Mutating a minibinder against a tetracyclin repressor-like domain

The binder covers a helical surface on a tetracyclin repressor-like C-terminal domain-containing protein from Alphaproteobacteria. Alanines, larger nonpolar groups and aromatic rings line this surface, along with several polar and charged side chains. The 66-residue minibinder lays two helices across it. All structures and binding outcomes here are computational estimates, and none has been measured.

Target sequence: MIAFALEELASGSDARRRGLVRHICLRWPEAPALSVVFAMTSAAAMLEDNLKRDADRTEAAPLAYRLAAILAADIFAVESMGQRPATAQDLLHFWRRVDSYFLDI

Starting binder: SVYARSFRYFVELFREEMRERFERFYGDDPSPELLEEYEEKYRRFVRIFRREWRRLFGGDDDDDFD

Modelled complex:
Amino acid sequence: MIAFALEELASGSDARRRGLVRHICLRWPEAPALSVVFAMTSAAAMLEDNLKRDADRTEAAPLAYRLAAILAADIFAVESMGQRPATAQDLLHFWRRVDSYFLDI
Amino acid sequence: SVYARSFRYFVELFREEMRERFERFYGDDPSPELLEEYEEKYRRFVRIFRREWRRLFGGDDDDDFD
């Protein structure tokens, strides 16, 4: 999961970066939703630490942190309704029914 | 360190997003029980996340993550 996130963030593609959350959840629908947040933030931190001199890749990490914060808030919303740990599949259902942000970006 | 700054940056962004959603979802006067439940879940989420982040990127006695 982290390696996939790192590759997408380092890609130089805005579409791959913005679509990262959706693509992780489609790839690992059974994964705990919190694992997605952790993978994104870990990849962003690794990118910042390893690529301090590359200004283009410096933009990717702030985006990943913002998307991770929004994702964490969605997880909080999902878990407040069901009182069980959310999976990536639960997030896909939430986005289709309640808030389509991660499907539309 | 980069990892400690990154953690604080993420937590700040998450706190702001949660504050905006709380106001939108619960309005301007939720019950004290609802506020406490919300805050407890928020603190638990951040505590778990801080622990895992520190385990992966932190030094053994690094307090920057607290």

Each mutant is made from the running best, initially the starting binder, and compared with it. All mutations are in the binder, and residues belonging to the target are labelled as such.

Mutant 1. What happens with Phe10Lys in helix 1 and Phe49Leu in helix 2? Result: computed binding goes down sharply. Phe10 rests against target Val37, Thr41, Ala68 and Ala69, while Phe49 covers target Val37, Phe38 and Thr41. The mutant cannot be placed reliably on the target. Burying a charge among nonpolar groups is probably costly, though the smaller leucine may also contribute.

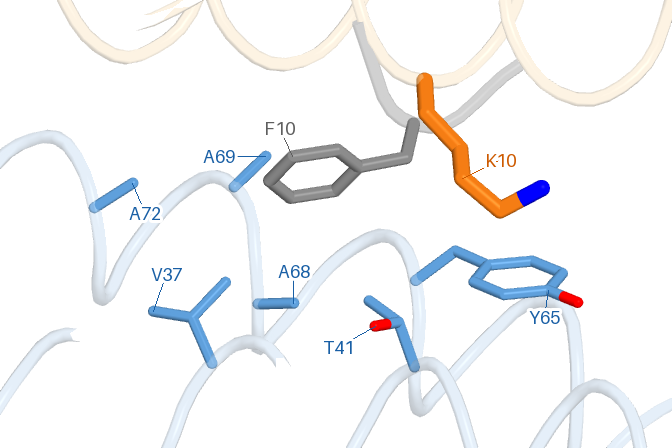
Phe10Lys near target Val37, Thr41, Ala68 and Ala69, with the old side chain gray, the new one orange and target residues blue. Only one of the repeated predictions is pictured each time, with dashes for its possible hydrogen bonds; only those that persist from model to model count as bonds in the text.

Mutant 2. How do Arg21Met in helix 1 and Trp53Ile in helix 2 fare? Result: they come out far behind in the prediction, with no dependable binding pose. Arg21 forms a salt bridge with target Asp74 and a hydrogen bond to the backbone of target Ala73, and methionine can supply neither. Isoleucine offers much less surface than Trp53, which spans target Thr41, Ser42 and Ala45. Either loss could matter.

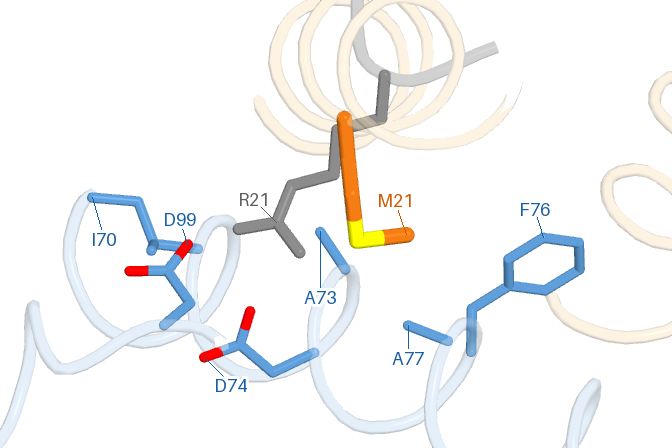
Arg21Met beside target Ala73 and Asp74.

Mutant 3. What follows from Glu52Arg and Leu56Gln, a turn apart in helix 2? Result: computed binding goes up, and this becomes the running best. Both positions touch target Phe38 before and after, so the contacts do not explain the gain. Arginine's long, flat-tipped side chain may suit an aromatic neighbour better than glutamate does, but its effect cannot be separated from the glutamine's.

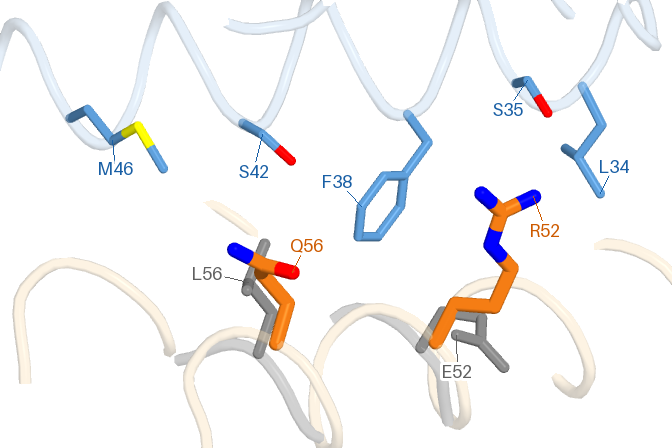
Glu52Arg and Leu56Gln around target Phe38.

Mutant 4. What do Val2His, Tyr9Trp and Arg21Trp do in helix 1? Result: they are predicted to weaken binding greatly. Position 2 shifts from target Asp49 to Glu48, and position 9 stays on target Tyr65. Trp21 leans on target Ala77, giving up the arginine's bonds to target Ala73 and Asp74. Their loss is a plausible cause, and a new salt bridge from Arg24 to target Asp99 does not rescue the mutant.

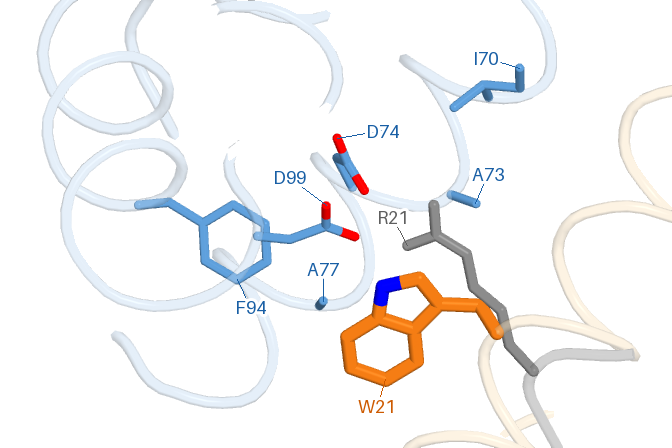
Arg21Trp among target Ala73, Asp74 and Ala77.

Mutant 5. Where do Ser6His, Phe14Gln and Arg52Leu leave the design? Result: far behind in the prediction. His6 keeps the serine's hydrogen bond to target Tyr65 but not the one to target Glu48. Leu52 still touches target Phe38. In helix 1, Phe14 lies over target Ala72 and Ala73, whereas Gln14 meets target Ala69 and Ala72. A polar amide may be a poor cover for these methyl groups, although all three mutations are suspects.

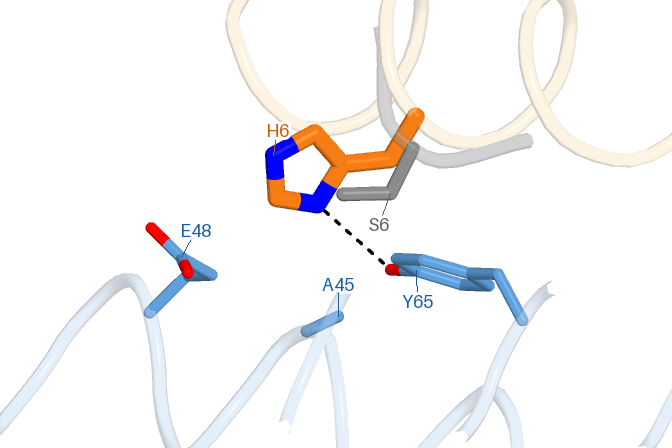
Ser6His beside target Glu48 and Tyr65.

Mutant 6. What is the effect of Val2Ala, Ser6Ala and Arg52Met? Result: computed binding stays about level, and the running best stands. Ala2 only grazes target Asp49. Ala6 remains against target Tyr65 without either of the serine's hydrogen bonds, and Met52 reaches target Leu34 as well as Phe38. Those hydrogen bonds appear dispensable, unless a gain elsewhere hides their loss.

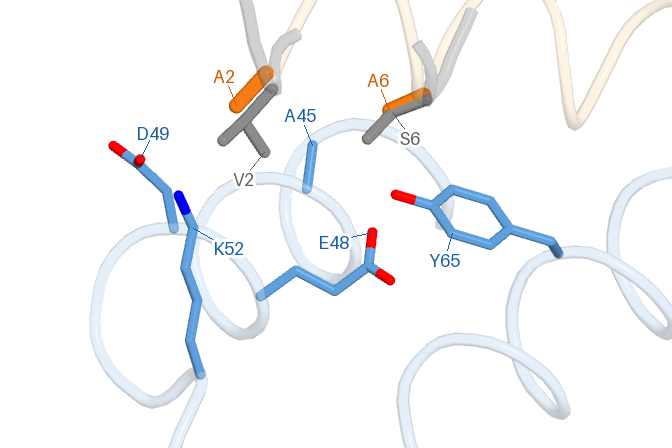
Ser6Ala and Val2Ala near target Glu48, Asp49 and Tyr65.

Mutant 7. What comes of Phe10His with Gln56Arg? Result: computed binding falls steeply, and the complex becomes uncertain. Histidine keeps a ring at position 10, but a smaller, more polar one, which probably suits target Val37, Ala68 and Ala69 less well. Arginine also adds charge where Gln56 meets target Phe38, so the cause is not isolated.

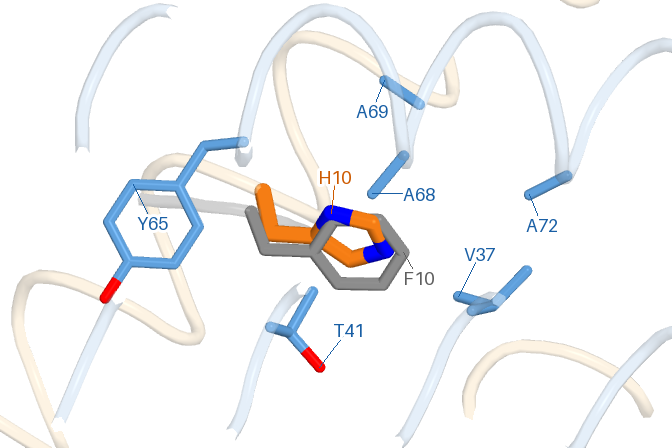
Phe10His near target Val37, Thr41, Ala68 and Ala69.

Mutant 8. How does the prediction respond to Met18Ile in helix 1 and Tyr42Val in helix 2? Result: computed binding is essentially unchanged, and neither is kept. Ile18 retains the methionine's contacts with target Ala73 and Phe76. Val42 meets target Phe76, which the tyrosine only brushes. This area seems to accept more than one arrangement of nonpolar side chains.

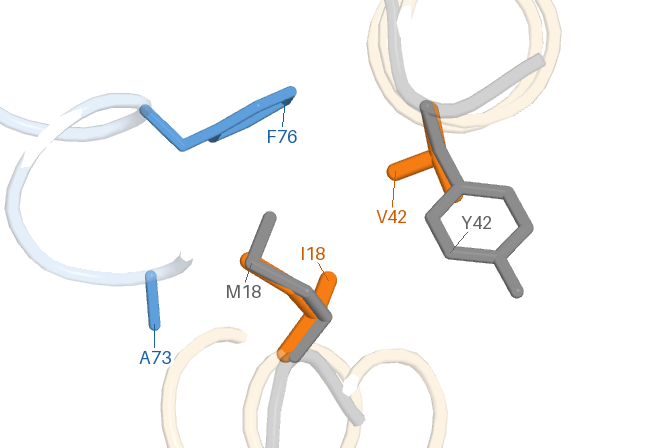
Met18Ile and Tyr42Val by target Ala73 and Phe76.

Mutant 9. What about Tyr9Arg, Phe45Ile and Arg52Glu? Result: the combination is predicted to weaken binding. Arg9 stays on target Tyr65 and adds a salt bridge to target Glu48. In helix 2, Ile45 trades the phenylalanine's contacts with target Leu34 and Ala72 for one with target Phe76. Glu52 still touches target Phe38 but undoes half of mutant 3, a possible reason for the decline.

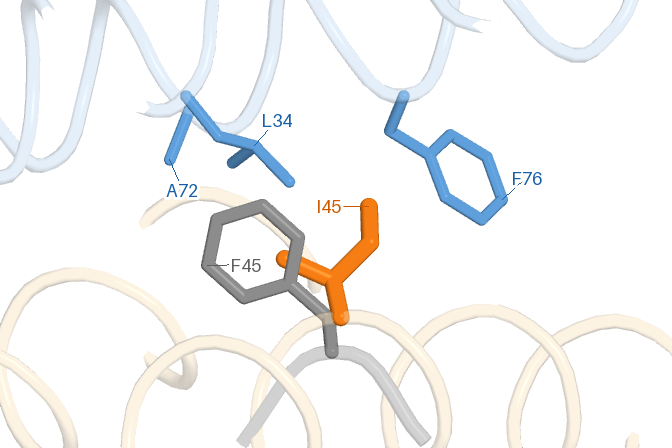
Phe45Ile among target Leu34, Ala72 and Phe76.

Mutant 10. How do Phe10Trp and Met18Trp, both in helix 1, compare? Result: they come out far behind in the prediction. Trp10 keeps the phenylalanine's partners, adds target Tyr65 and Ala72, and hydrogen-bonds to the backbone of target Tyr65. Trp18 stays on target Phe76 but leaves Ala73, and the binder's Phe57 loses target Met46. The bulky rings may disturb how the helices sit; extra contacts need not mean a better fit.

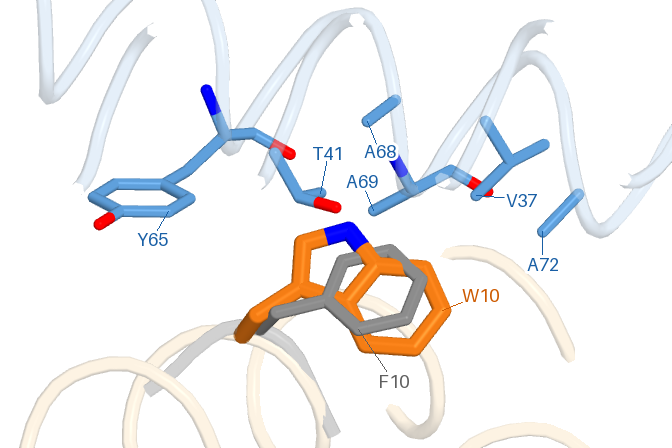
Phe10Trp with target Val37, Thr41, Tyr65 and Ala72.

Mutant 11. What happens when Ser6Ala is paired with Phe45Ile? Result: the pair is predicted to strengthen binding and becomes the running best. Ala6 rests on target Tyr65 without hydrogen bonds, and Ile45 again moves from target Leu34 and Ala72 to Phe76. Meanwhile Phe10 gains target Ala72 and Phe14 gains target Ala69. Alanine favors helices, and the smaller isoleucine may let nearby rings settle closer. Both mutations appear earlier without a net gain, so their companions seem to matter.

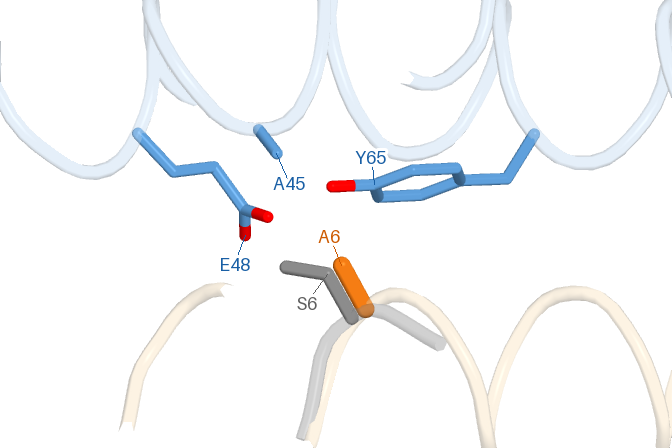
Ser6Ala beside target Glu48 and Tyr65.

Mutant 12. What do Tyr3Arg and Arg21Lys bring to helix 1? Result: a large drop in computed binding. Tyr3 covers target Ala45, Met46 and Asp49 and hydrogen-bonds to the last, whereas Arg3 offers only a salt bridge to that aspartate. Lys21 preserves the salt bridge to target Asp74 but loses the backbone hydrogen bond to target Ala73. Charge pairing alone seems not to replace ring packing and arginine's branched hydrogen-bonding tip.

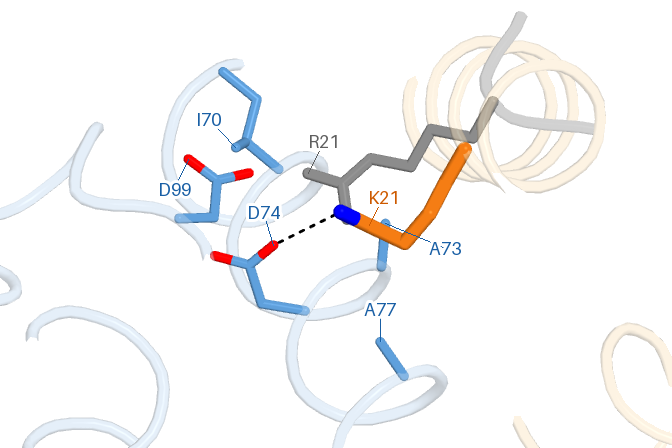
Arg21Lys beside target Ala73 and Asp74.

Mutant 13. How do Arg52Asp and Phe57Leu in helix 2 turn out? Result: computed binding goes down heavily. In the running best, Arg52 lies against target Phe38 and now also hydrogen-bonds to target Ser35; the short aspartate hardly reaches Phe38. Leu57 has no lasting contact, whereas Phe57 covers target Ser42 and Met46. Both replacements probably lack the reach needed here.

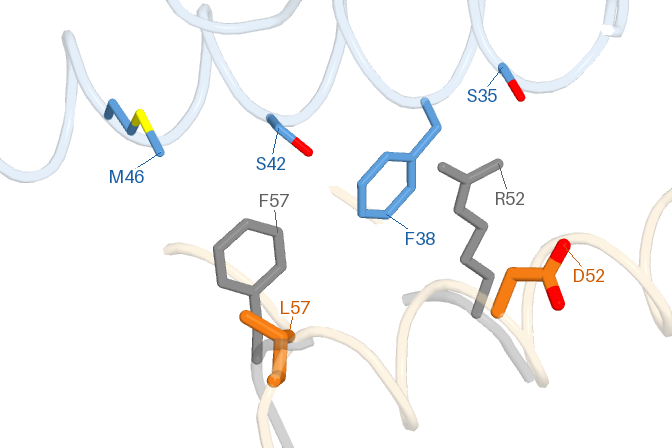
Arg52Asp and Phe57Leu near target Ser35, Phe38, Ser42 and Met46.

Mutant 14. What follows from Lys41Glu and Phe49Asp in helix 2? Result: they are predicted to weaken binding severely, and no convincing pose emerges. Lys41 lies against target Phe76, and Phe49 against target Val37, Phe38 and Thr41. Aspartate would put a charge on this largely nonpolar patch while removing its aromatic cover. That is the likelier problem, though the charge reversal at position 41 may add to it.

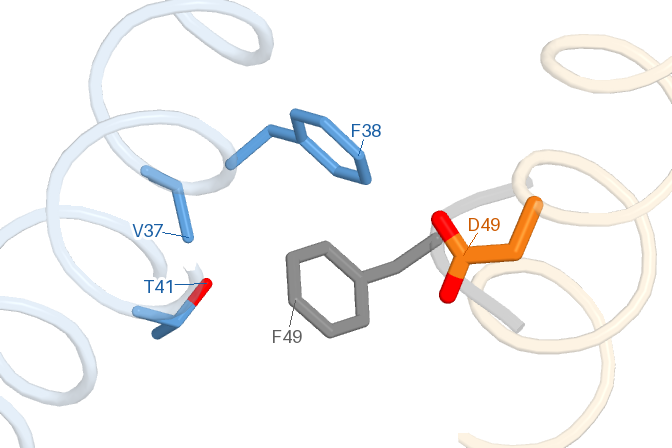
Phe49Asp, laid onto the earlier design's pose, near target Val37, Phe38 and Thr41.

Mutant 15. What is the outcome of Phe25Asp, Glu37Phe and Lys41Gly? Result: the trio comes out ahead in the prediction and becomes the running best. Position 25, in helix 1, has no persistent target contact in either form. In helix 2, Phe37 reaches target Phe76 and Ser80, which the glutamate does not, while Gly41 all but withdraws from target Phe76. Arg21 gains a hydrogen bond to the backbone of target Ile70. Removing the lysine may make room for the new ring, but no mutation can be credited alone.

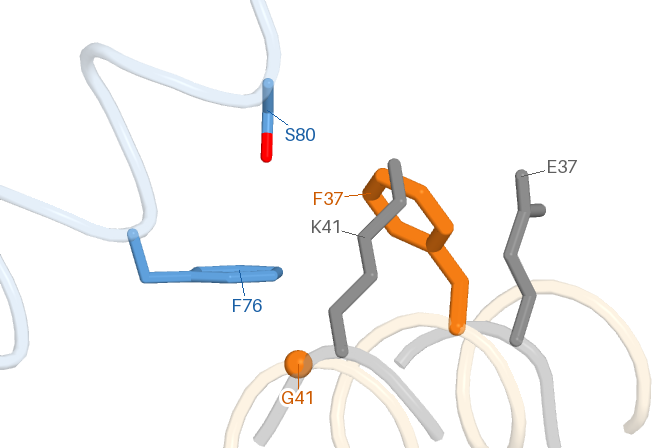
Glu37Phe and Lys41Gly by target Phe76 and Ser80.

Mutant 16. What do Tyr9Leu and Phe37Leu do? Result: computed binding holds roughly steady, so the running best remains. Leu9 takes over the tyrosine's contact with target Tyr65. Leu37 loses target Ser80 and scarcely touches target Phe76. Neither ring appears essential, which cautions against attributing the previous gain to the binder's Phe37 contacts alone.

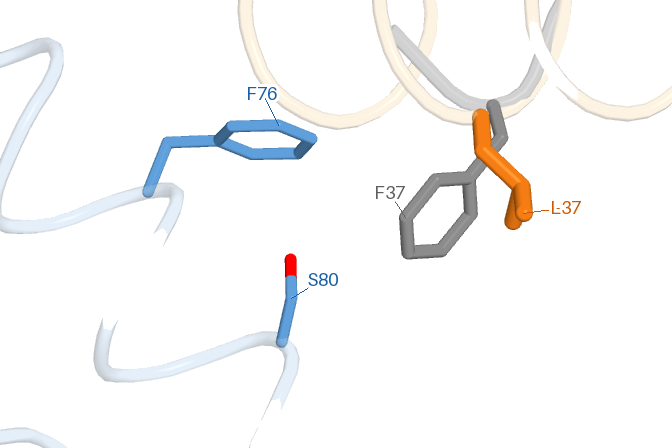
Phe37Leu by target Phe76 and Ser80.

Mutant 17. How do Glu17Phe in helix 1 and Arg44Leu in helix 2 perform? Result: the pair falls far behind in the prediction, with no trustworthy placement. Glu17 lies against target Ile70, and Arg44 forms a salt bridge with target Glu79. Leucine cannot make that bridge, and phenylalanine may fit poorly where the flexible glutamate sits, despite its nonpolar neighbour.

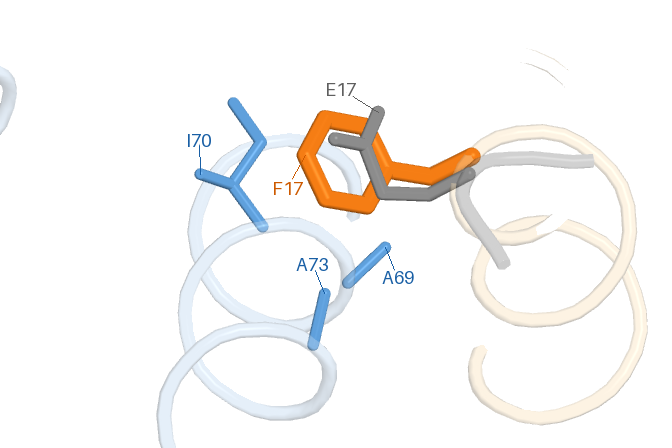
Glu17Phe near target Ala69, Ile70 and Ala73.

Mutant 18. What results from Phe10Tyr, Phe14Tyr and Tyr38Phe? Result: computed binding goes down sharply, and the pose is unresolved. Phe10 and Phe14 together cover target Val37, Thr41 and the alanines at 68, 69, 72 and 73. Added hydroxyls would probably find little room and few hydrogen-bond partners there. The binder's Tyr38, against target Phe76, loses its own hydroxyl, with an effect that cannot be separated.

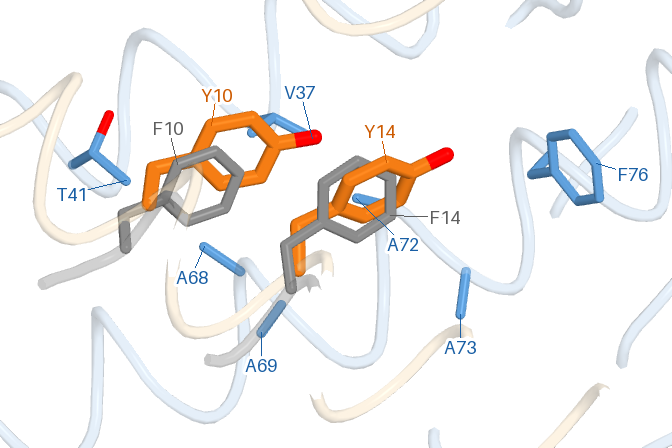
Phe10Tyr and Phe14Tyr over target Val37, Thr41, Ala69, Ala72 and Ala73.

Mutant 19. What happens with Ala6Gly, Glu17Asp and Gln56Leu? Result: they are predicted to weaken binding greatly, leaving no reliable complex. Glycine removes the methyl group that meets target Tyr65, and aspartate shortens the side chain that reaches target Ile70. Both also favor helices less than the residues they replace. Leu56 already sits against target Phe38 in the starting binder, so the helix 1 mutations are the stronger suspects.

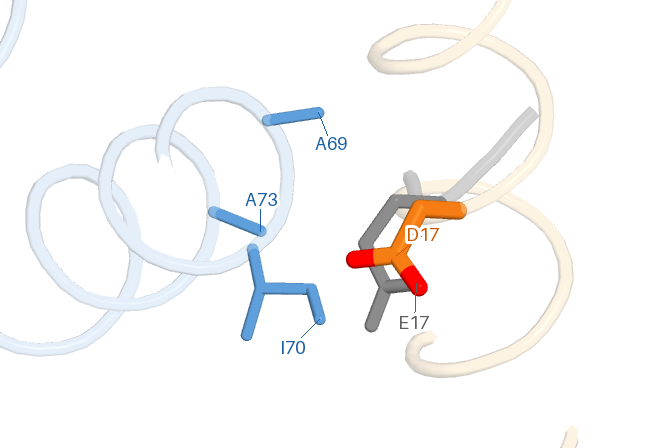
Glu17Asp, laid onto the earlier design's pose, near target Ala69, Ile70 and Ala73.

The overall best is mutant 15, which carries Ser6Ala, Phe25Asp, Glu37Phe, Lys41Gly, Phe45Ile, Glu52Arg and Leu56Gln. It comes out far ahead of the starting binder in the prediction, and its interface is modelled with confidence.

Final binder: SVYARAFRYFVELFREEMRERFERDYGDDPSPELLEFYEEGYRRIVRIFRRRWRRQFGGDDDDDFD

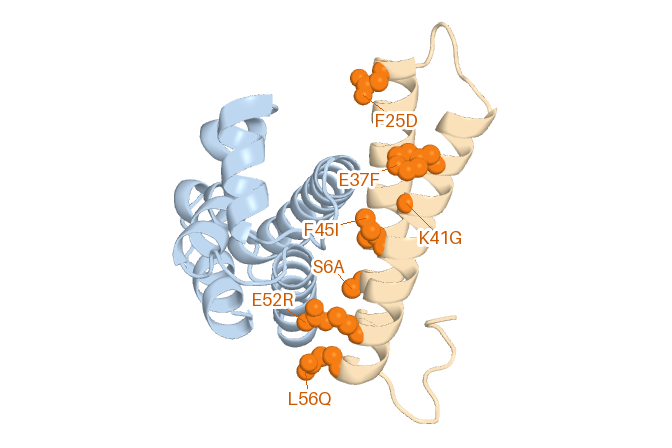
The whole final complex, with the target pale blue, the binder pale orange and side chains that differ from the start as orange spheres.

What does this target want from a binder? Since every mutant combines mutations, advice on single positions is inferred. The predictions favor an aromatic core: Phe10 and Phe14 over the target's alanine-rich stretch, Phe49 and Trp53 around target Phe38 and Thr41, and Tyr3 and Phe57 by target Met46. Around this core they favor Arg21 for target Asp74 and the nearby backbone, Arg44 for target Glu79, and Glu17 against target Ile70.

Position 6 does well as alanine, and position 52 as a long side chain, arginine or perhaps methionine, with Gln56 beside it. Target Phe76 suits nonpolar neighbours such as Met18 and Ile45, while binder positions 2, 9, 18, 37 and 42 tolerate some nonpolar substitutions. The predictions disfavor charged, polar or oversized replacements in the aromatic core, smaller side chains at 53 and 57, acids at 52, and giving up Arg21, even for lysine.